Student: The target is a type VI secretion protein: MKRLSLTLFCLLMPAAASAQLAPVPSFDDPRMQTIVYQPNMPVRLVVFPRASLKLMFHPGEHITRVVVSDGAAFTAAVLERSDAIELAPMRNGASATMKVETDQRSYTFELQTGEGLAAAYLVRFVPGETVAVSAAAPAPDAPLISYRLQGDRTVRPDRLYDDGTRTFIEWSRNRALPAVFGIGPGGSEEVVAGYMRDDVFVIDRIYNELVFRFDKERATARRESKPS

The starting design is a 77-residue minibinder: NEKVIIVYGKNTFSIEQNGEEKEVTAIQYKEDDSYFLDFEVTDKDGKSEKFRKELDPDVTKVLSQKEMKKIVQESLQ

The predicted pose of the binder on its target:
């Protein structure tokens, strides 16, 4: 008689499943990120090594309980206004789960250490509707347009394509998230309006050229004019 | 290695220090087996300083604003 216990472990869904929410980088500073709360969905938080992340809860929401699965892996400190937690990894590659109860709702966080796209110094819950992008996949039969990437490899996405209405930028979890800009009609860089879903950055618009910036590093992506 | 933090309450109040009114925000919490009052004192220019006071384990109730204010004032003297 085998393996009811293995079946139960499979039902606990591995942390790599697409059932995690990822905070969305702000257009002014990609390390300042926002998220809209979703019931029963863990939130992935990535903290830079030897740095901290400030997690801010909703306006008027106050923390009542915090449980960190491994306090030797991550420190957590509830700030004096009871609406924020400061998180820091205690070693490279540290990971833990954190559960937070507030006076309004329950949260589950998957804490990771890294320098990838999702790494942040500030994550803030914002009030509002669910971002209506749960079906942000390309249209099934739409032709996909590719982009020619040039410049510094450290700021290039893994994949970049569009379906004629939305642009999709795929990032690995272990890479720094650059600031993303579009080249506007006047030829100057403008901040793109976009959001993250399962490590895919989605822009509800088409730009002929995108620019990626982090520190002094720069890369460009130029839209190819025709599907081949 | 599980760590548990339980927040008992928070308060904001004013104190007077050296003739200047300052704002204090304080949080009472338990971290594992230790009890703390953390507080941030902010002057009129918006400059602040943070403090941590370990509380006697006999303090098992939610402190009132008056009680928190007393502890803060004693800690700053």
């Amino acid at each position: 008689m085998k393996r009811l216990s293995l079946t139960l472990f499979c039902l606990l869904m591995p942390a790599a499943a697409s059932a995690q929410l990822a905070p969305v980088p702000s257009f002014d500073d990609p390390r300042m990120q926002t998220i809209v709360y979703q019931p029963n969905m863990p939130v992935r938080l990535v903290v830079f090594p030897r740095a901290s992340l400030k997690l801010m809860f909703h306006p008027g929401e106050h923390i009542t309980r915090v449980v960190v699965s491994d306090g030797a892996a991550f420190t957590a400190a509830v700030l004096e206004r009871s609406d924020a937690i400061e998180l820091a990894p205690m070693r490279n590659g540290a990971s833990a789960t954190m559960k937070v109860e507030t006076d309004q709702r329950s949260y589950t966080f998957e804490l990771q250490t890294g320098e990838g796209l999702a790494a942040a110094y500030l994550v803030r819950f914002v009030p509002g509707e669910t971002v209506a992008v749960s079906a942000a996949a390309p249209a099934p039969d739409a032709p996909l347009i590719s982009y020619r990437l040039q410049g510094d490899r450290t700021v290039r996405p893994d994949r970049l394509y569009d379906d004629g209405t939305r642009t999709f930028i795929e990032w690995s979890r272990n890479r720094a998230l650059p600031a993303v800009f579009g080249i506007g009609p006047g030829g100057s860089e403008e901040v793109v309006a976009g959001y993250m879903r399962d490590d895919v950055f989605v822009i509800d618009r088409i730009y002929n050229e995108l620019v990626f910036r982090f520190d002094k590093e720069r890369a460009t992506a130029r839209r190819e004019s025709k599907p081949s | 290695n599980e760590k548990v933090i339980i927040v008992y309450g928070k308060n904001t109040f004013s104190i007077e220090q050296n003739g200047e009114e300052k704002e204090v925000t304080a949080i009472q919490y338990k971290e594992d087996d230790s009890y703390f009052l953390d507080f941030e004192v902010t002057d009129k220019d918006g400059k602040s300083e943070k403090f941590r006071k370990e509380l006697d384990p006999d303090v098992t109730k939610v402190l009132s604003q008056k009680e928190m204010k007393k502890i803060v004032q004693e800690s700053l003297q």

How does it sit?

Tutor: All structures and outcomes here come from computation, not measurement. The binder's first strand pairs with a target strand: its Lys3, Ile5 and Val7 form backbone hydrogen bonds with target Val68, Val66 and Thr64. On the second strand, Thr25 and Ile27 face the target's Val78 to Ser82 stretch. Binder Asp38 and Glu40, on the third strand, and Lys50, on the fourth, lie near target Glu80.

Student: Besides its backbone bond, binder Lys3 touches target Gly71. Is K3L an upgrade for binding?

Tutor: Yes, it's a predicted upgrade, and becomes the running best. Leucine keeps the backbone bond and rests against target Val68 and Ala76, while binder Glu2 gains contact with target Ser69. This nonpolar patch probably suits leucine better than a charged side chain.

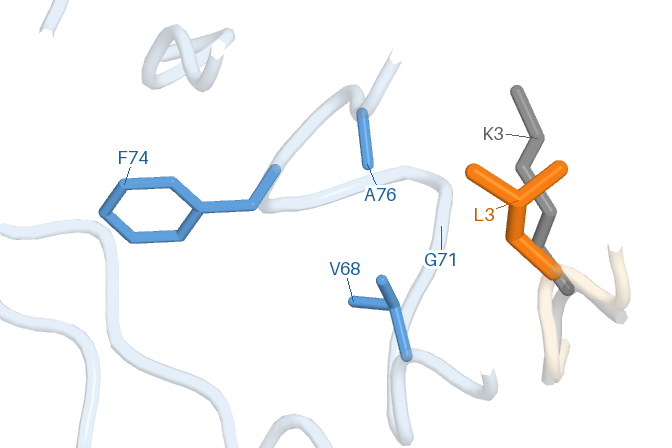
K3L, with the old side chain gray, the new one orange, and target Val68, Gly71, Phe74 and Ala76 blue. In every panel, a dashed line is a polar contact in that particular model; only those that persist from model to model count as bonds in the text.

Student: Binder Thr25 touches target Glu80 and Arg81, and Ile27 touches target Val78, Glu80 and Ser82. Could T25Y with I27Q weaken the interaction?

Tutor: Yes, it's predicted to weaken it greatly. Tyrosine keeps only target Arg81, and glutamine trades isoleucine's contacts for a hydrogen bond to target Ser82. Binder Lys10 and Glu23 also lose target Arg81. Added bulk or lost nonpolar contact could be responsible.

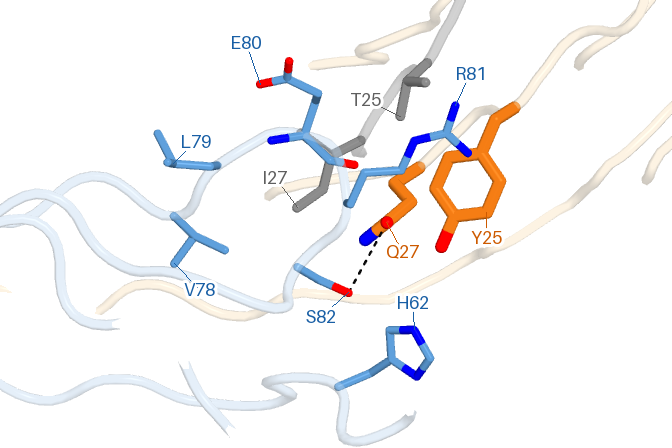
T25Y and I27Q beside target Val78, Glu80, Arg81 and Ser82.

Student: Binder Asp38 sits near the like-charged target Glu80, with which binder Lys50 forms a salt bridge. Is binding lost with D38Q and K50M?

Tutor: Yes, modelled binding declines. Glutamine hydrogen-bonds to target Glu80 and methionine touches it, but the salt bridge goes, as does one between binder Glu23 and target Arg81. Those losses may outweigh the relief from repulsion.

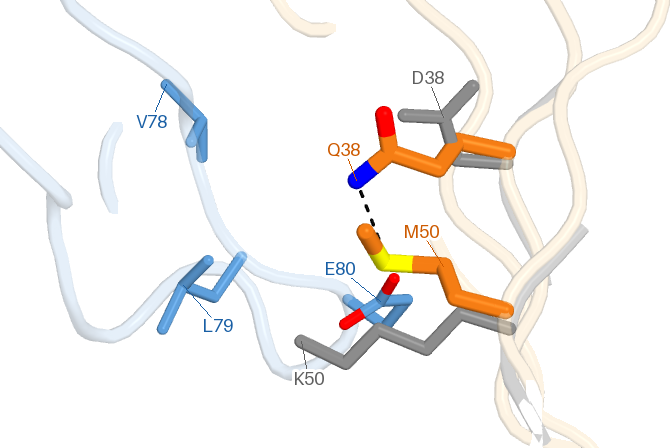
D38Q and K50M near target Val78, Leu79 and Glu80.

Student: Binder Leu3 meets target Val68 and Ala76, and Val7 meets target Ile63, Thr64 and Val78. Binder Ile27 also meets that valine, while Phe39 grazes target Glu80. Would swapping the running best for the L3P, V7Q, I27V, F39I mutant improve our hit?

Tutor: No, it's a large predicted setback. The mutant can't be placed reliably, so its contacts are unknown. Proline lacks the backbone NH used in strand pairing, and glutamine puts a polar group among largely nonpolar neighbours; either might hurt.

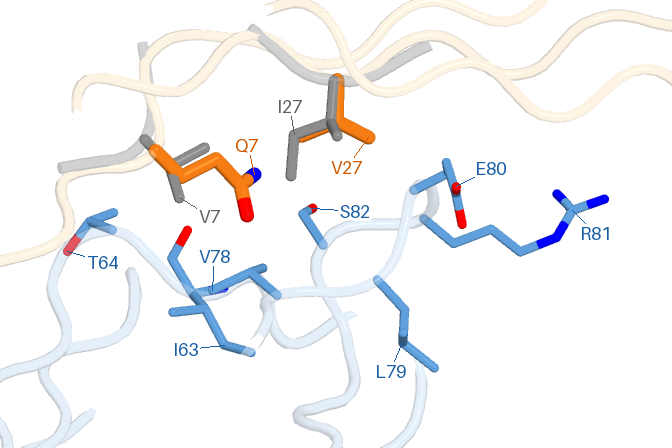
V7Q and I27V laid onto the earlier design's pose, with target Ile63, Thr64, Val78 and Glu80.

Student: Binder Ile6 only brushes target Thr64, and Thr25 lies against target Glu80 and Arg81. Is I6D with T25A an upgrade over the running best?

Tutor: Yes, it's a computed upgrade, and both carry forward. Aspartate forms a salt bridge with target Arg65, and alanine keeps threonine's contacts, though binder Lys10 leaves target Arg81. The new charge pair is a plausible cause, but neither mutation appears alone.

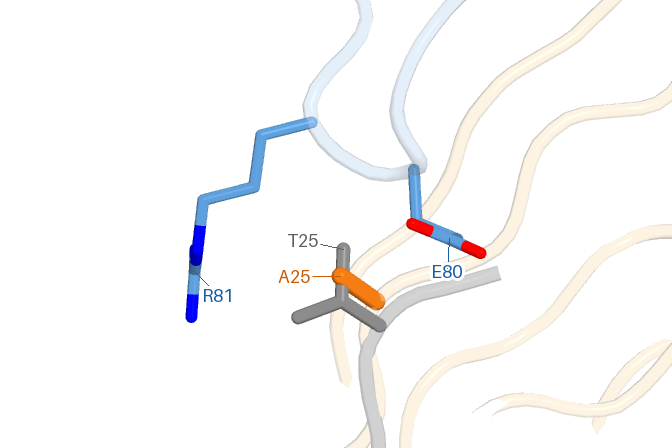
T25A beside target Glu80 and Arg81.

Student: Binder Ile27 contacts target Val78, Glu80 and Ser82, and Lys50 pairs with that glutamate. Could I27L with K50R weaken the interaction?

Tutor: Unlikely; it's expected to stay similar, so the running best stands. Leucine keeps the same neighbours, and arginine bridges to both target Glu80 and Glu86. Both mutations conserve the chemistry, and the extra bridge brings no evident gain.

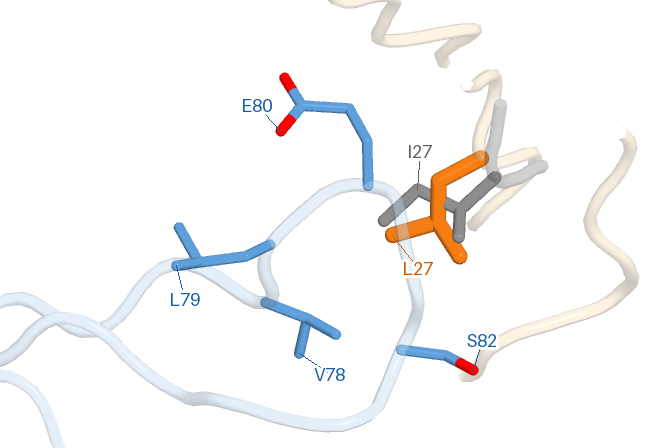
I27L among target Val78, Leu79, Glu80 and Ser82.

Student: Binder Asp38 and Lys50 still flank target Glu80. Is binding lost with D38N and K50R?

Tutor: No, predicted binding is preserved, and the running best is unchanged. Asparagine touches target Glu80 without repelling it, and arginine again reaches both glutamates. Water may screen these charges enough that little changes.

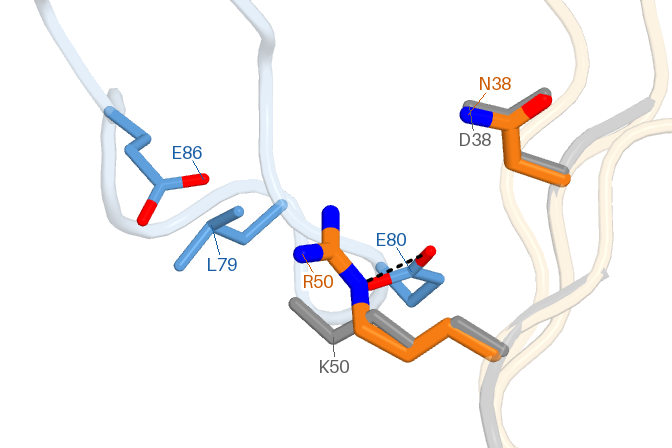
D38N and K50R near target Leu79, Glu80 and Glu86.

Student: Binder Asp6 pairs with target Arg65, and Ala25 touches target Glu80 and Arg81. Would switching to the D6W, A25R mutant improve our hit?

Tutor: No, it's a predicted setback. Tryptophan leans on target Arg65 without a salt bridge, and the new arginine sits against target Arg81. Lost attraction and added repulsion may both contribute.

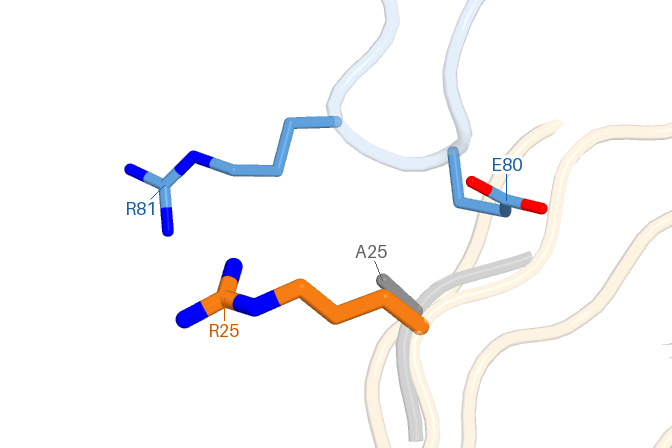
A25R beside target Glu80 and Arg81.

Student: Binder Glu2, in the opening loop, touches target Val67 and Ser69, and Leu3 touches target Val68 and Ala76. Binder Glu40 and Lys50 contact target Glu80. Is the E2K, L3T, E40Y, K50L mutant an upgrade?

Tutor: No, it's a large computed downgrade. Lysine keeps only target Val67, and threonine only the backbone bond. Tyrosine touches target Glu80, but binder Leu50 finds no lasting partner. Losing nonpolar contact and a salt bridge together may explain it.

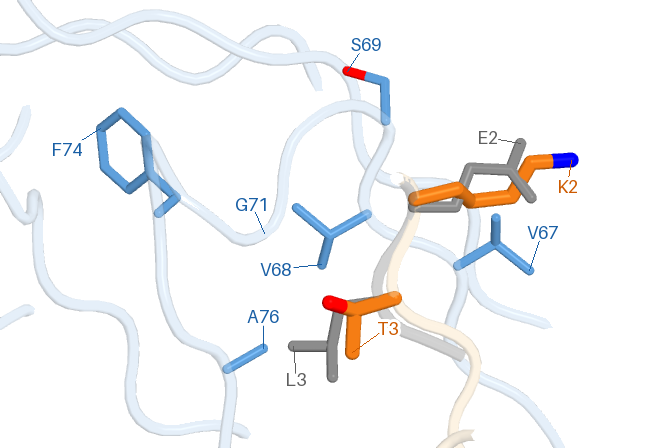
E2K and L3T with target Val67, Val68, Ser69 and Ala76.

Student: Binder Lys10, on the first strand, touches target His62, while binder Asp38 and Lys50 flank target Glu80. The binder's Val62, in a loop, makes no consistent contact. Is binding lost with K10D, D38N, K50R and V62P?

Tutor: No, predicted binding is gained, and all four join the running best. Aspartate meets target Arg81 and hydrogen-bonds to target Ser82. Asparagine skims target Glu80, arginine bridges to target Glu80 and Glu86, and proline still has no regular partner. Binder Ile27 also gains target Leu79. Since D38N with K50R makes little difference by itself, replacing a positive charge near target Arg81 is an appealing explanation, though V62P may contribute.

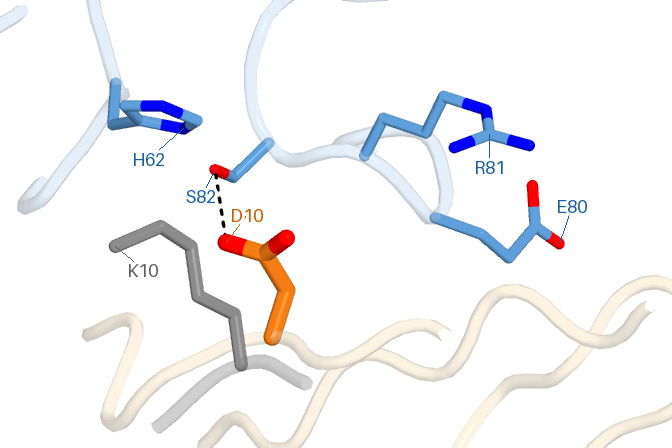
K10D with target His62, Glu80, Arg81 and Ser82.

Student: Binder Glu2, Leu3, Asp6 and Val7 line the target strand, with partners including its Val67, Val68, Arg65 and Ile63, respectively. Could E2L, L3Y, D6G and V7Y weaken the interaction?

Tutor: Yes, they're predicted to weaken it severely, and no dependable binding arrangement emerges. Glycine can't form the salt bridge and may loosen the strand, while the tyrosines may be too bulky.

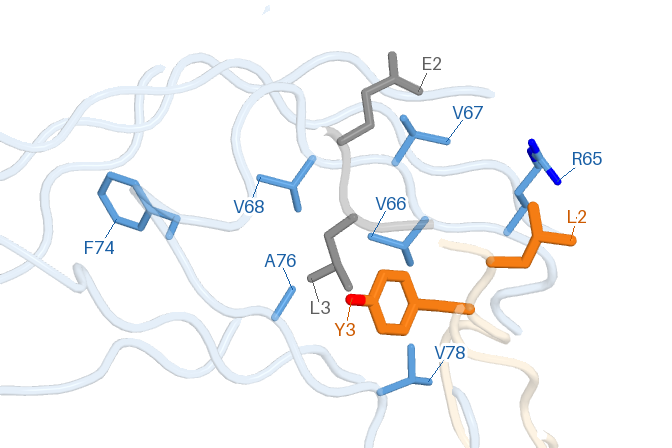
E2L and L3Y laid onto the earlier design's pose, with target Val67, Val68, Phe74 and Ala76.

Student: Binder Glu2 touches target Val67 and Ser69, while Ile5 bonds to target Val66's backbone and touches target Val78. Is binding lost with E2V and I5E?

Tutor: Yes, computed binding declines sharply. The binder's position is too uncertain to read contacts from. Burying glutamate beside target valines could be costly, but E2V can't be cleared.

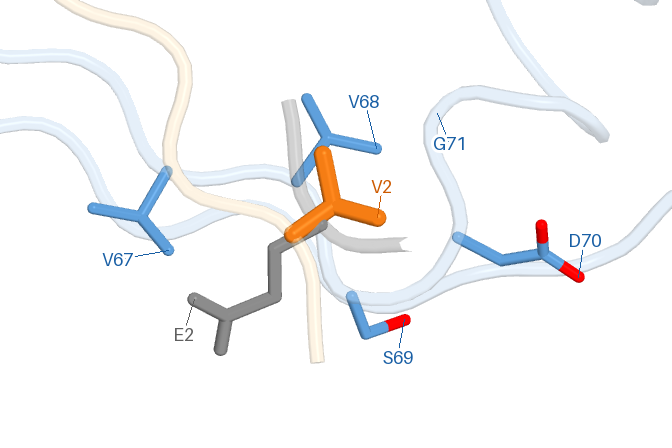
E2V near target Val67, Ser69 and Asp70.

Student: Binder Arg50 bridges to target Glu80 and Glu86. Would swapping the running best for the R50H mutant improve our hit?

Tutor: No, it's a lateral change in the predictions, so arginine stays. Histidine replaces both salt bridges with a hydrogen bond to target Glu80, suggesting that a polar contact suffices here.

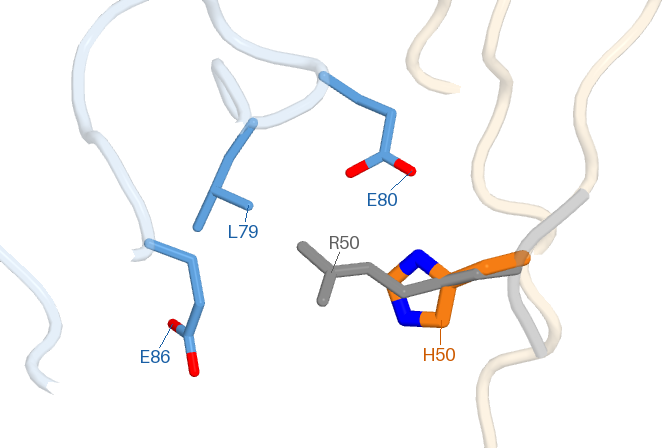
R50H near target Leu79, Glu80 and Glu86.

Student: Binder Asp6 pairs with target Arg65, and Ile27 nestles among target Val78, Leu79, Glu80 and Ser82. Is D6E with I27R an upgrade?

Tutor: No, it's a steep predicted downgrade. Arginine keeps those neighbours and hydrogen-bonds to the backbone of target Val78 and Leu79, but glutamate loses the salt bridge. Binder Leu3 loses target Ala76, and binder Asp10 loses target Arg81 and Ser82. The longer side chains may shift the whole binder.

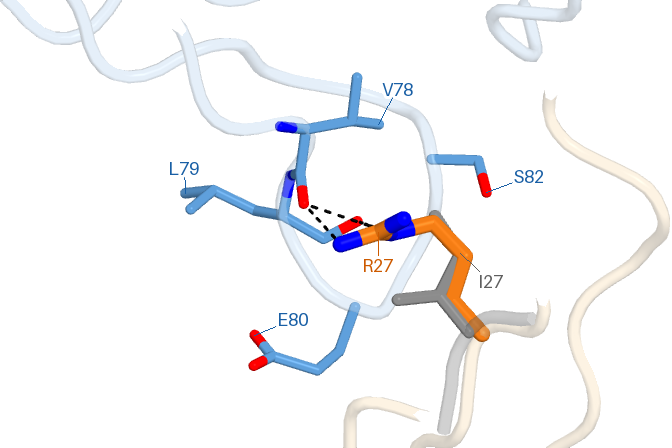
I27R among target Val78, Leu79, Glu80 and Ser82.

Student: Binder Leu3 touches target Val68 and Ala76, binder Val7 and Ile27 share target Val78, and binder Arg50 bridges to target Glu80 and Glu86. Could L3F, V7F, I27M and R50N weaken the interaction?

Tutor: Yes, it's expected to be far weaker, with no trustworthy placement to show why. Three of the mutations remain nonpolar, so size and shape may matter too, although the loss of arginine complicates that reading.

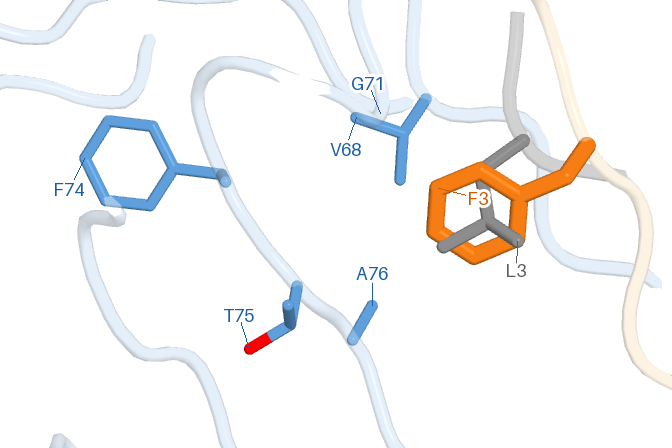
L3F beside target Val68, Gly71, Phe74 and Ala76.

Student: Which design is best overall?

Tutor: The one carrying K3L, I6D, K10D, T25A, D38N, K50R and V62P. Its interface is modelled with confidence, and it's predicted to bind far better than the start: NELVIDVYGDNTFSIEQNGEEKEVAAIQYKEDDSYFLNFEVTDKDGKSERFRKELDPDVTKPLSQKEMKKIVQESLQ

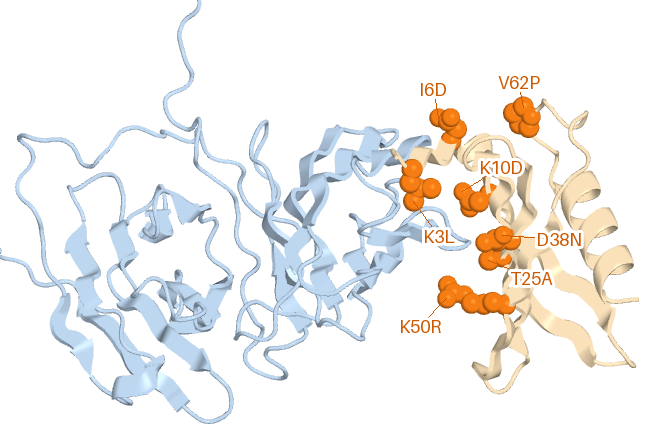
The final complex, with the target pale blue, the binder pale orange and side chains that differ from the start as orange spheres.

Student: So what does this target want from a binder?

Tutor: The predictions favor a strand paired with target Thr64 to Val68, carrying aliphatic side chains: binder Leu3, Ile5 and Val7, backed by isoleucine or leucine at 27. Around that core, they favor binder Asp6 facing target Arg65, Asp10 near target Arg81 and Ser82, a small residue at binder position 25, and a positive or hydrogen-bonding partner for target Glu80 at 50.

They disfavor proline or glycine in the pairing strand, aromatic or polar replacements in the aliphatic core, and bulk or positive charge at 25. Only Leu3's benefit is isolated; the other preferences rest mostly on mutations made together.